# Mutating a nanobody against ribosomal protein L7ae

A glutamate in a surface loop marked the binding site on the target, 50S ribosomal protein L7ae from unclassified Eubacteriales. Near it lay an accessible strand and a helix bearing both positive and negative charges.

Target sequence: MLENKIYSMLSLCQRAGKLCSGSFTCEKAIKNGKCKVLIIAEDVTGNTKPDFENMCKYYKVPMYTFSSKEKLGKYIGKSERAVVGIMDNNFATKIEGMLKQV

Starting nanobody sequence: QVQLVESGGGLVQAGGSLRLACIASGRTFSIGLMAWFRQAPGKEREFVAAIGWITELSYYGESVKGRFTISRDNAKNTVYLQMNRLKPEDTAVYFCAAREKNRSVTDGGSLEYFWGQGTQVTVSS

Predicted structure:
Amino acid sequence: MLENKIYSMLSLCQRAGKLCSGSFTCEKAIKNGKCKVLIIAEDVTGNTKPDFENMCKYYKVPMYTFSSKEKLGKYIGKSERAVVGIMDNNFATKIEGMLKQV
Amino acid sequence: QVQLVESGGGLVQAGGSLRLACIASGRTFSIGLMAWFRQAPGKEREFVAAIGWITELSYYGESVKGRFTISRDNAKNTVYLQMNRLKPEDTAVYFCAAREKNRSVTDGGSLEYFWGQGTQVTVSS
Repeated sequence: MLENKIYSMLSLCQRAGKLCSGSFTCEKAIKNGKCKVLIIAEDVTGNTKPDFENMCKYYKVPMYTFSSKEKLGKYIGKSERAVVGIMDNNFATKIEGMLKQV
Repeated sequence: QVQLVESGGGLVQAGGSLRLACIASGRTFSIGLMAWFRQAPGKEREFVAAIGWITELSYYGESVKGRFTISRDNAKNTVYLQMNRLKPEDTAVYFCAAREKNRSVTDGGSLEYFWGQGTQVTVSS
């Protein structure tokens, strides 16, 4: 299934040291140009979603929504994560292609 | 572009069940995900559940896991929320929501939900 492919790629990206996670870390990666694609969970509420939307628009970082906080954390071996960022162009291209389908 | 109409709300005793329905119309082929949110008086709108339009993959808020089930009927463009073992804390206006298939915010995409008008659920003790 397509979702399983996305999770597998996120897991691989994390193991390769090319994924950042958590709001503070992803914010820094966006602002310093290291984040190539940002993913926000579907169940995020409050100001986090509009704050990241504005930030990604300003810094020209593609941004998508996918998964839940629980599942994003699970597949990268961490606690709940509202956001994850892809820091490698090759991973970003492949993952972005799949995200556009969900 | 997408219109959402909720039904099935009402008054129910604690421990009881309700089934909410949300019918989507208009440009339904552009929908990527359908969701339920709720808002109690004086509180922030809270995520309840979501289901993928194509994949039927579901997600649940922590406060409703194991009690609520989201499902869809493809033939009717309808999403359901089965609410079991209801508690007074579940009292809220329940909103159906939909978002389009993913397109990056940098490419003119929106992560905004389209919202229904809401349906009241009241759980008495």

All structures and binding effects described here were computed, and none was measured. Residues are numbered sequentially along each chain, not by an antibody scheme.

In the starting model, that glutamate, E42, formed a salt bridge with R99 in the binder's CDR3. The same loop ran along the target strand from M63 to T65 and reached the helix carrying K49, E53 and K57. CDR2 lay against target E3, S67, S68 and K71, while framework residues F47 and K65 met target D43 and E70, respectively. Each trial mutated the parent sequence, meaning the best binder design up to that point, and was compared with it.

1. N102L, in CDR3, scored far below the parent sequence. The asparagine had rested against target Y64 and hydrogen-bonded to the backbone of target T65, L99 and V102. Leucine is similar in size but has no amide, so losing those side-chain bonds was a likely cause. The mutant could not be placed reliably on the target, which left its own contacts unknown.

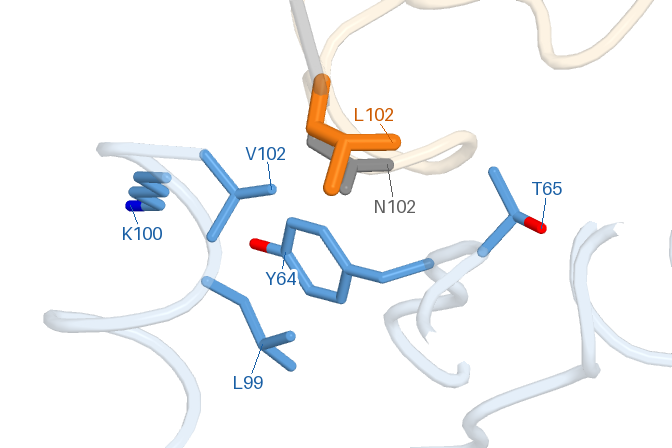
N102L is shown with the old side chain in gray, the new one in orange, and target Y64, T65, L99, K100 and V102 in blue. Only one of the repeated predictions is pictured each time, with dashes for its possible hydrogen bonds; the discussion ignores those that don't recur across predictions.

2. R99K, also in CDR3, ranked far lower than the parent sequence. Besides pairing with target E42, the arginine had lain against target T65. No trustworthy arrangement emerged for the lysine version. Because lysine kept the positive charge, the result suggested that arginine's longer reach or its flat guanidinium group, which can bond in several directions, mattered too.

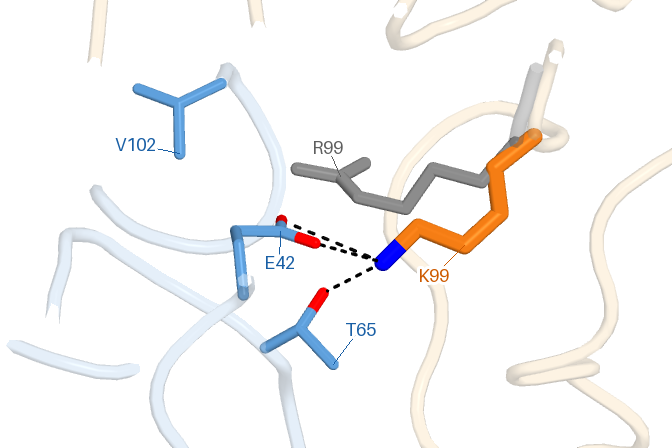
R99K is shown with target E42, T65 and V102.

3. With Y59R in CDR2, the design fell far below the parent sequence. The tyrosine had covered target S67, S68 and K71, whereas the arginine complex was too uncertain to interpret. A flexible, positively charged side chain may have been a poor neighbor for target K71, though no modelled contact confirmed this.

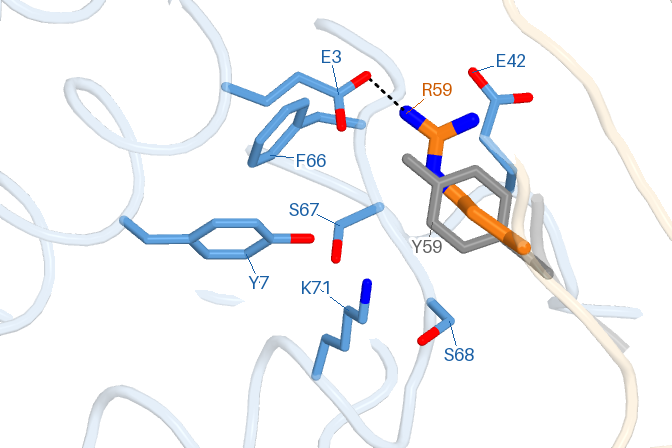
Y59R is shown among target residues including E42, S67, S68 and K71.

4. R99L scored far below the parent sequence. Leucine could offer a nonpolar surface to target T65 but could not replace the salt bridge to target E42. The prediction did not settle on a binding mode, so this explanation rested on chemistry alone.

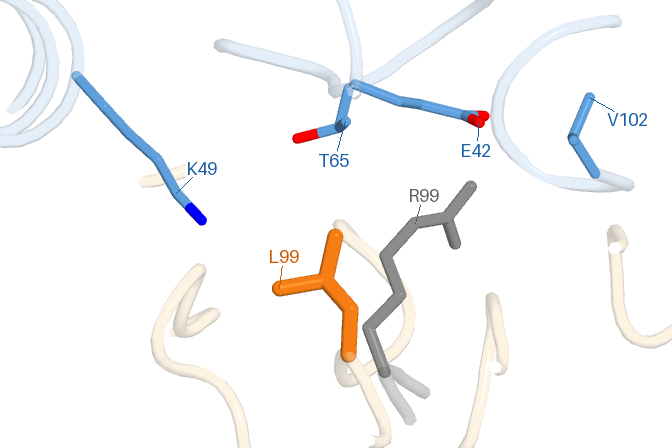
R99L is shown with target E42, K49, T65 and V102.

5. R99Y ranked far lower than the parent sequence and gave no dependable complex. Tyrosine is long, flat and able to donate a hydrogen bond, but it is neutral. Taken with lysine and leucine, it suggested that the spot beside target E42 called for arginine's charge and shape together.

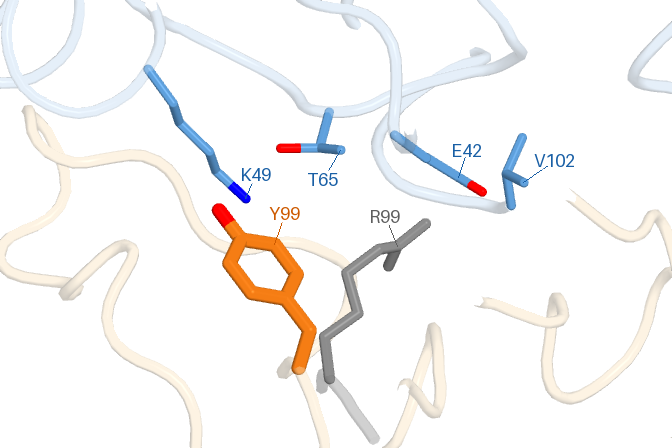
R99Y is shown with target E42, K49, T65 and V102.

6. Y59L/L111I, spanning CDR2 and CDR3, scored above the parent sequence. Binder L59 kept the tyrosine's contacts with target S67, S68 and K71 and also reached E42. Binder I111 stayed against target K49 and E53 but gave up the leucine's contacts with M63 and T65. Elsewhere, the backbone of binder L57 gained a hydrogen bond to target E3 as binder T55 lost its own. The N102 side chain lost its bond to target V102, and binder T106 drew away from target P62. Neither mutation was tested alone, so the gain belonged to the pair, and both were carried forward.

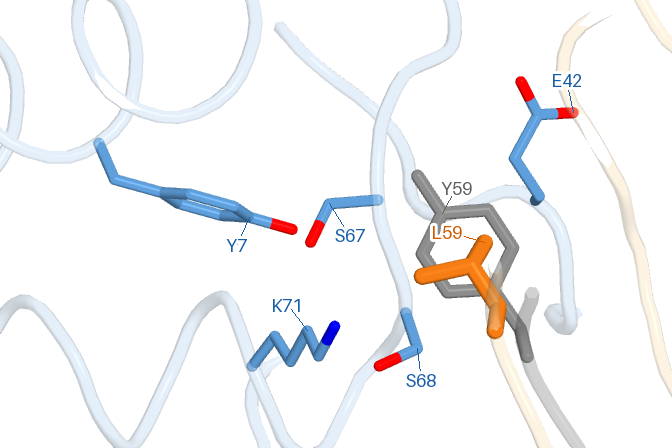
Y59L is shown with target Y7, E42, S67, S68 and K71.

7. L59V ranked lower than the new parent sequence. Leucine had spanned target E42, S67, S68 and K71, while valine met only D43 and S68. The backbone hydrogen bonds from binder L57 to target E3 and from binder S58 to target K71 also disappeared. Valine is shorter and branches next to the backbone, so it probably filled this space less well and unsettled the neighboring stretch of CDR2.

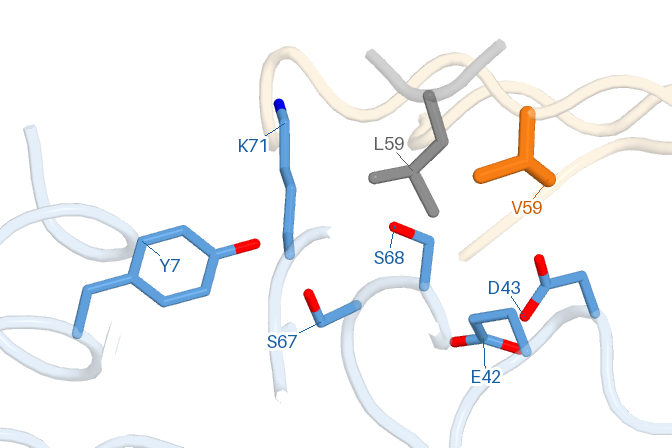
L59V is shown with target Y7, E42, D43, S67, S68 and K71.

8. L57I/R99K, in CDR2 and CDR3, put the design far below the parent sequence. Binder I57 held target E3 as leucine had, backbone hydrogen bond included. Binder K99 retained a salt bridge to target E42 and hydrogen-bonded to T65, but it lost arginine's close packing with both and brought its charge near target K49. Binder L59 also slipped off target K71. The pair's effects could not be separated here, but R99K had done badly alone in trial 2 and was the likelier cause.

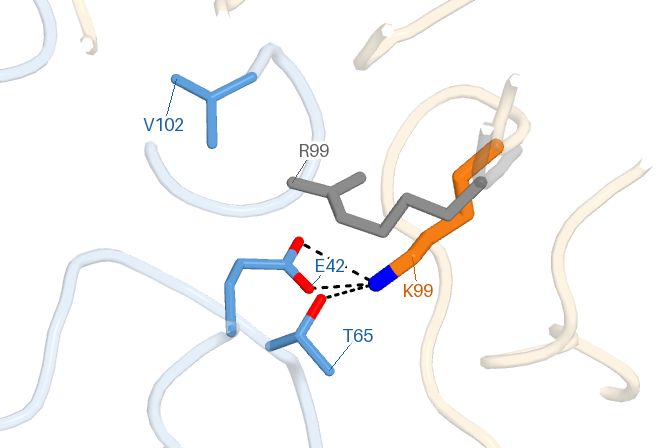
R99K is shown beside target E42, T65 and V102.

9. E112Y, in CDR3, ranked higher than the parent sequence. The glutamate had sat close to target E53, placing negative charges side by side. Tyrosine instead leaned on E53 and hydrogen-bonded to it, while binder T106 lost contact with target V61. Relief of repulsion, the new contacts or both could have explained the gain. Y112 joined the parent sequence.

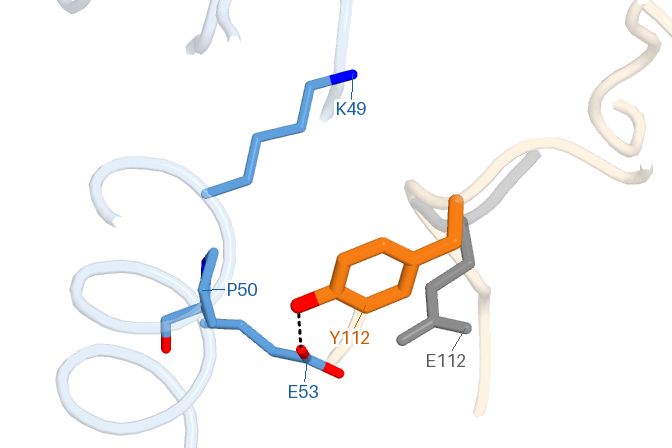
E112Y is shown with target K49, P50 and E53.

10. D107S, in CDR3, scored about level with the parent sequence. Neither aspartate nor serine made a lasting contact with the target, which probably explained why removing this charge mattered so little. A hydrogen bond appeared between the backbone of binder I111 and target K49 without shifting the rank, and D107 was retained.

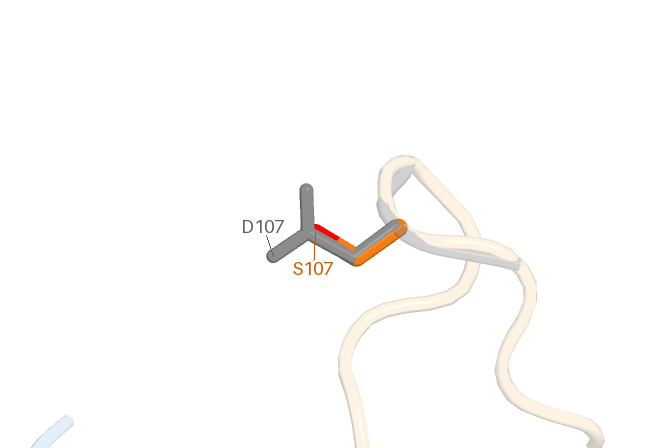
D107S is shown with no target residue near enough to be drawn.

11. Y112S left the ranking essentially unchanged. Serine only grazed target E53, giving up the tyrosine's packing and hydrogen bond, while binder N102 and T106 picked up contacts with target T65 and V61, respectively. Since a small neutral residue did about as well as a large one, the gain in trial 9 probably came mostly from removing the negative charge. The parent sequence kept Y112.

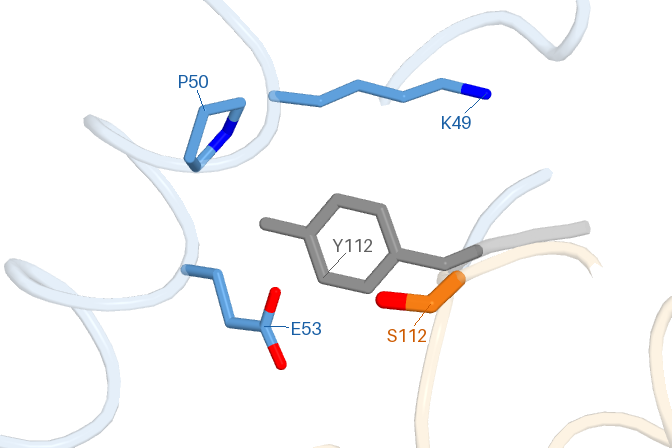
Y112S is shown with target K49, P50 and E53.

12. E56Q, in CDR2, ranked alongside the parent sequence. The glutamate had touched target M1, and the glutamine instead made a backbone hydrogen bond to target E3. This looked like an even exchange near the target's N-terminus, with no evident benefit from neutralizing the side chain. E56 stayed.

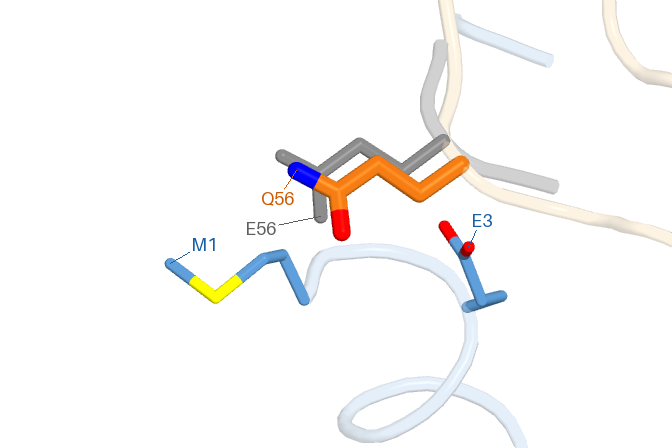
E56Q is shown with target M1 and E3.

13. V105I, in CDR3, scored below the parent sequence. Both side chains nestled among target E53, K57 and M63, and both residues kept a main-chain hydrogen bond with the M63 backbone. Binder I111 gained a contact with target M63, and binder R99 lost its contact with target T65. These changes did not clearly explain the drop, although the extra carbon may have nudged the loop in a space that valine already filled.

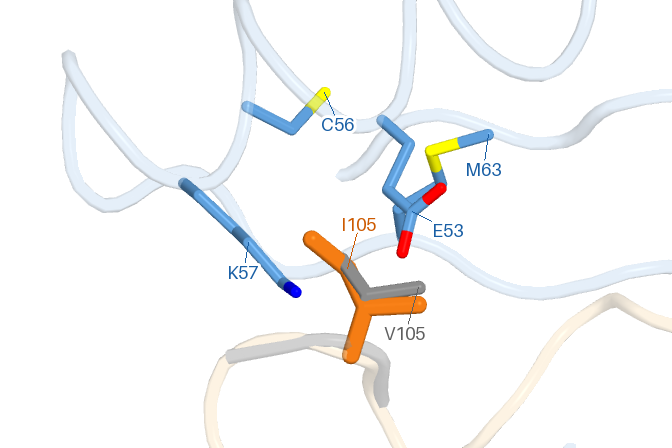
V105I is shown with target E53, C56, K57 and M63.

14. L59V, now made in the parent sequence carrying Y112, ranked lower. In this background leucine had lain against target E42, S67 and K71, whereas valine merely brushed S67. The agreement with trial 7 strengthened the inference that valine was too short for this patch.

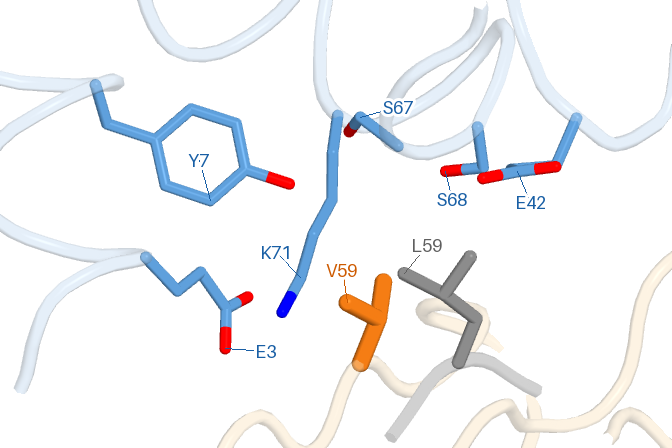
L59V is shown with target E3, Y7, E42, S67, S68 and K71.

15. With Y113F in CDR3, the design scored above the parent sequence. The tyrosine had hydrogen-bonded to both the side chain and the backbone of target E42. Phenylalanine, lacking the hydroxyl, made only glancing contact with target E42 and K49, while the backbone of binder I111 gained a hydrogen bond to K49. That bond had also appeared in trial 10 without benefit, so the contacts did not account well for the gain. One possibility was that the hydroxyl's bonds had not repaid the cost of removing it from water. F113 was carried forward.

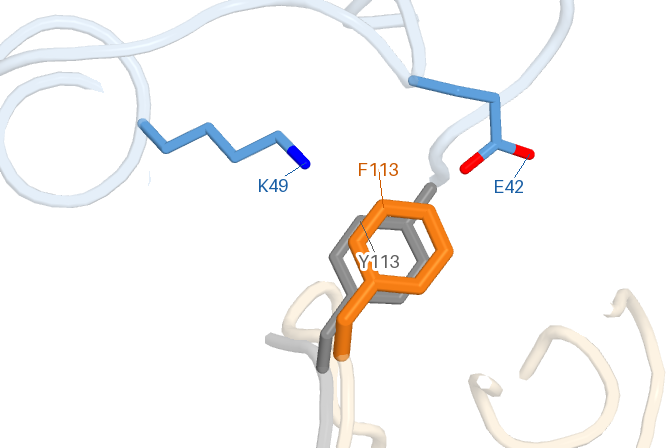
Y113F is shown with target E42 and K49.

16. R103W, in CDR3, ranked far lower than the parent sequence. Arginine and tryptophan each only skimmed target M63 and Y64, so direct contacts offered no explanation. The position lay between binder N102 and S104, both bonded to the target strand, and a bulky ring or the loss of charge may have affected the loop's conformation.

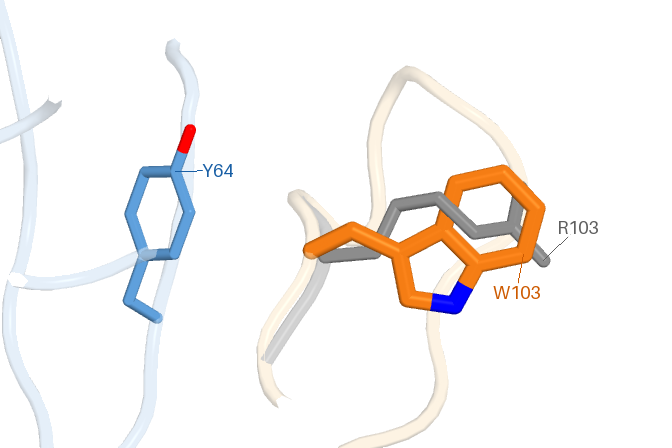
R103W is shown with target Y64.

The best design overall came from trial 15. It carried Y59L/L111I/E112Y/Y113F, ranked far higher than the starting nanobody and had a confidently predicted interface.

Final nanobody sequence: QVQLVESGGGLVQAGGSLRLACIASGRTFSIGLMAWFRQAPGKEREFVAAIGWITELSLYGESVKGRFTISRDNAKNTVYLQMNRLKPEDTAVYFCAAREKNRSVTDGGSIYFFWGQGTQVTVSS

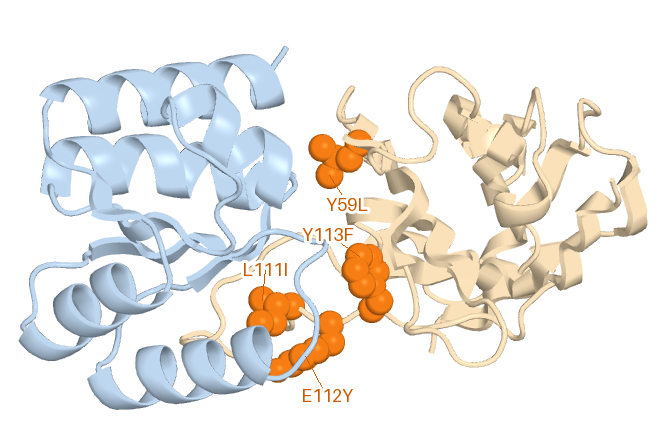
The whole final complex is shown with the target in pale blue, the binder in pale orange and the side chains that differ from the start as orange spheres.

Against this target, the predictions favored a CDR3 that gripped both E42 and the nearby strand. That meant arginine at binder position 99, combining a salt bridge with packing, and asparagine at 102, bonding to the target backbone. Valine was preferred to isoleucine at 105, next to the untested S104, which also bonded to the strand. Facing target E53, position 112 did better with a neutral side chain, with tyrosine and serine about equal, and phenylalanine outranked tyrosine at 113. In CDR2, the favored residue at 59 was leucine, lying across target S67 and K71, although its gain over tyrosine was seen only together with isoleucine at 111. The framework contacts of F47 with target D43 and K65 with target E70 remained in the final model but were never probed.

The predictions disfavored lysine, leucine or tyrosine at binder position 99, leucine at 102, tryptophan at 103, arginine or valine at 59, extra bulk at 105, and a glutamate beside target E53. They were indifferent to the neutral replacements tried at 56 and 107, so removing a negative charge improved predicted binding only where that charge had sat close to another on the target.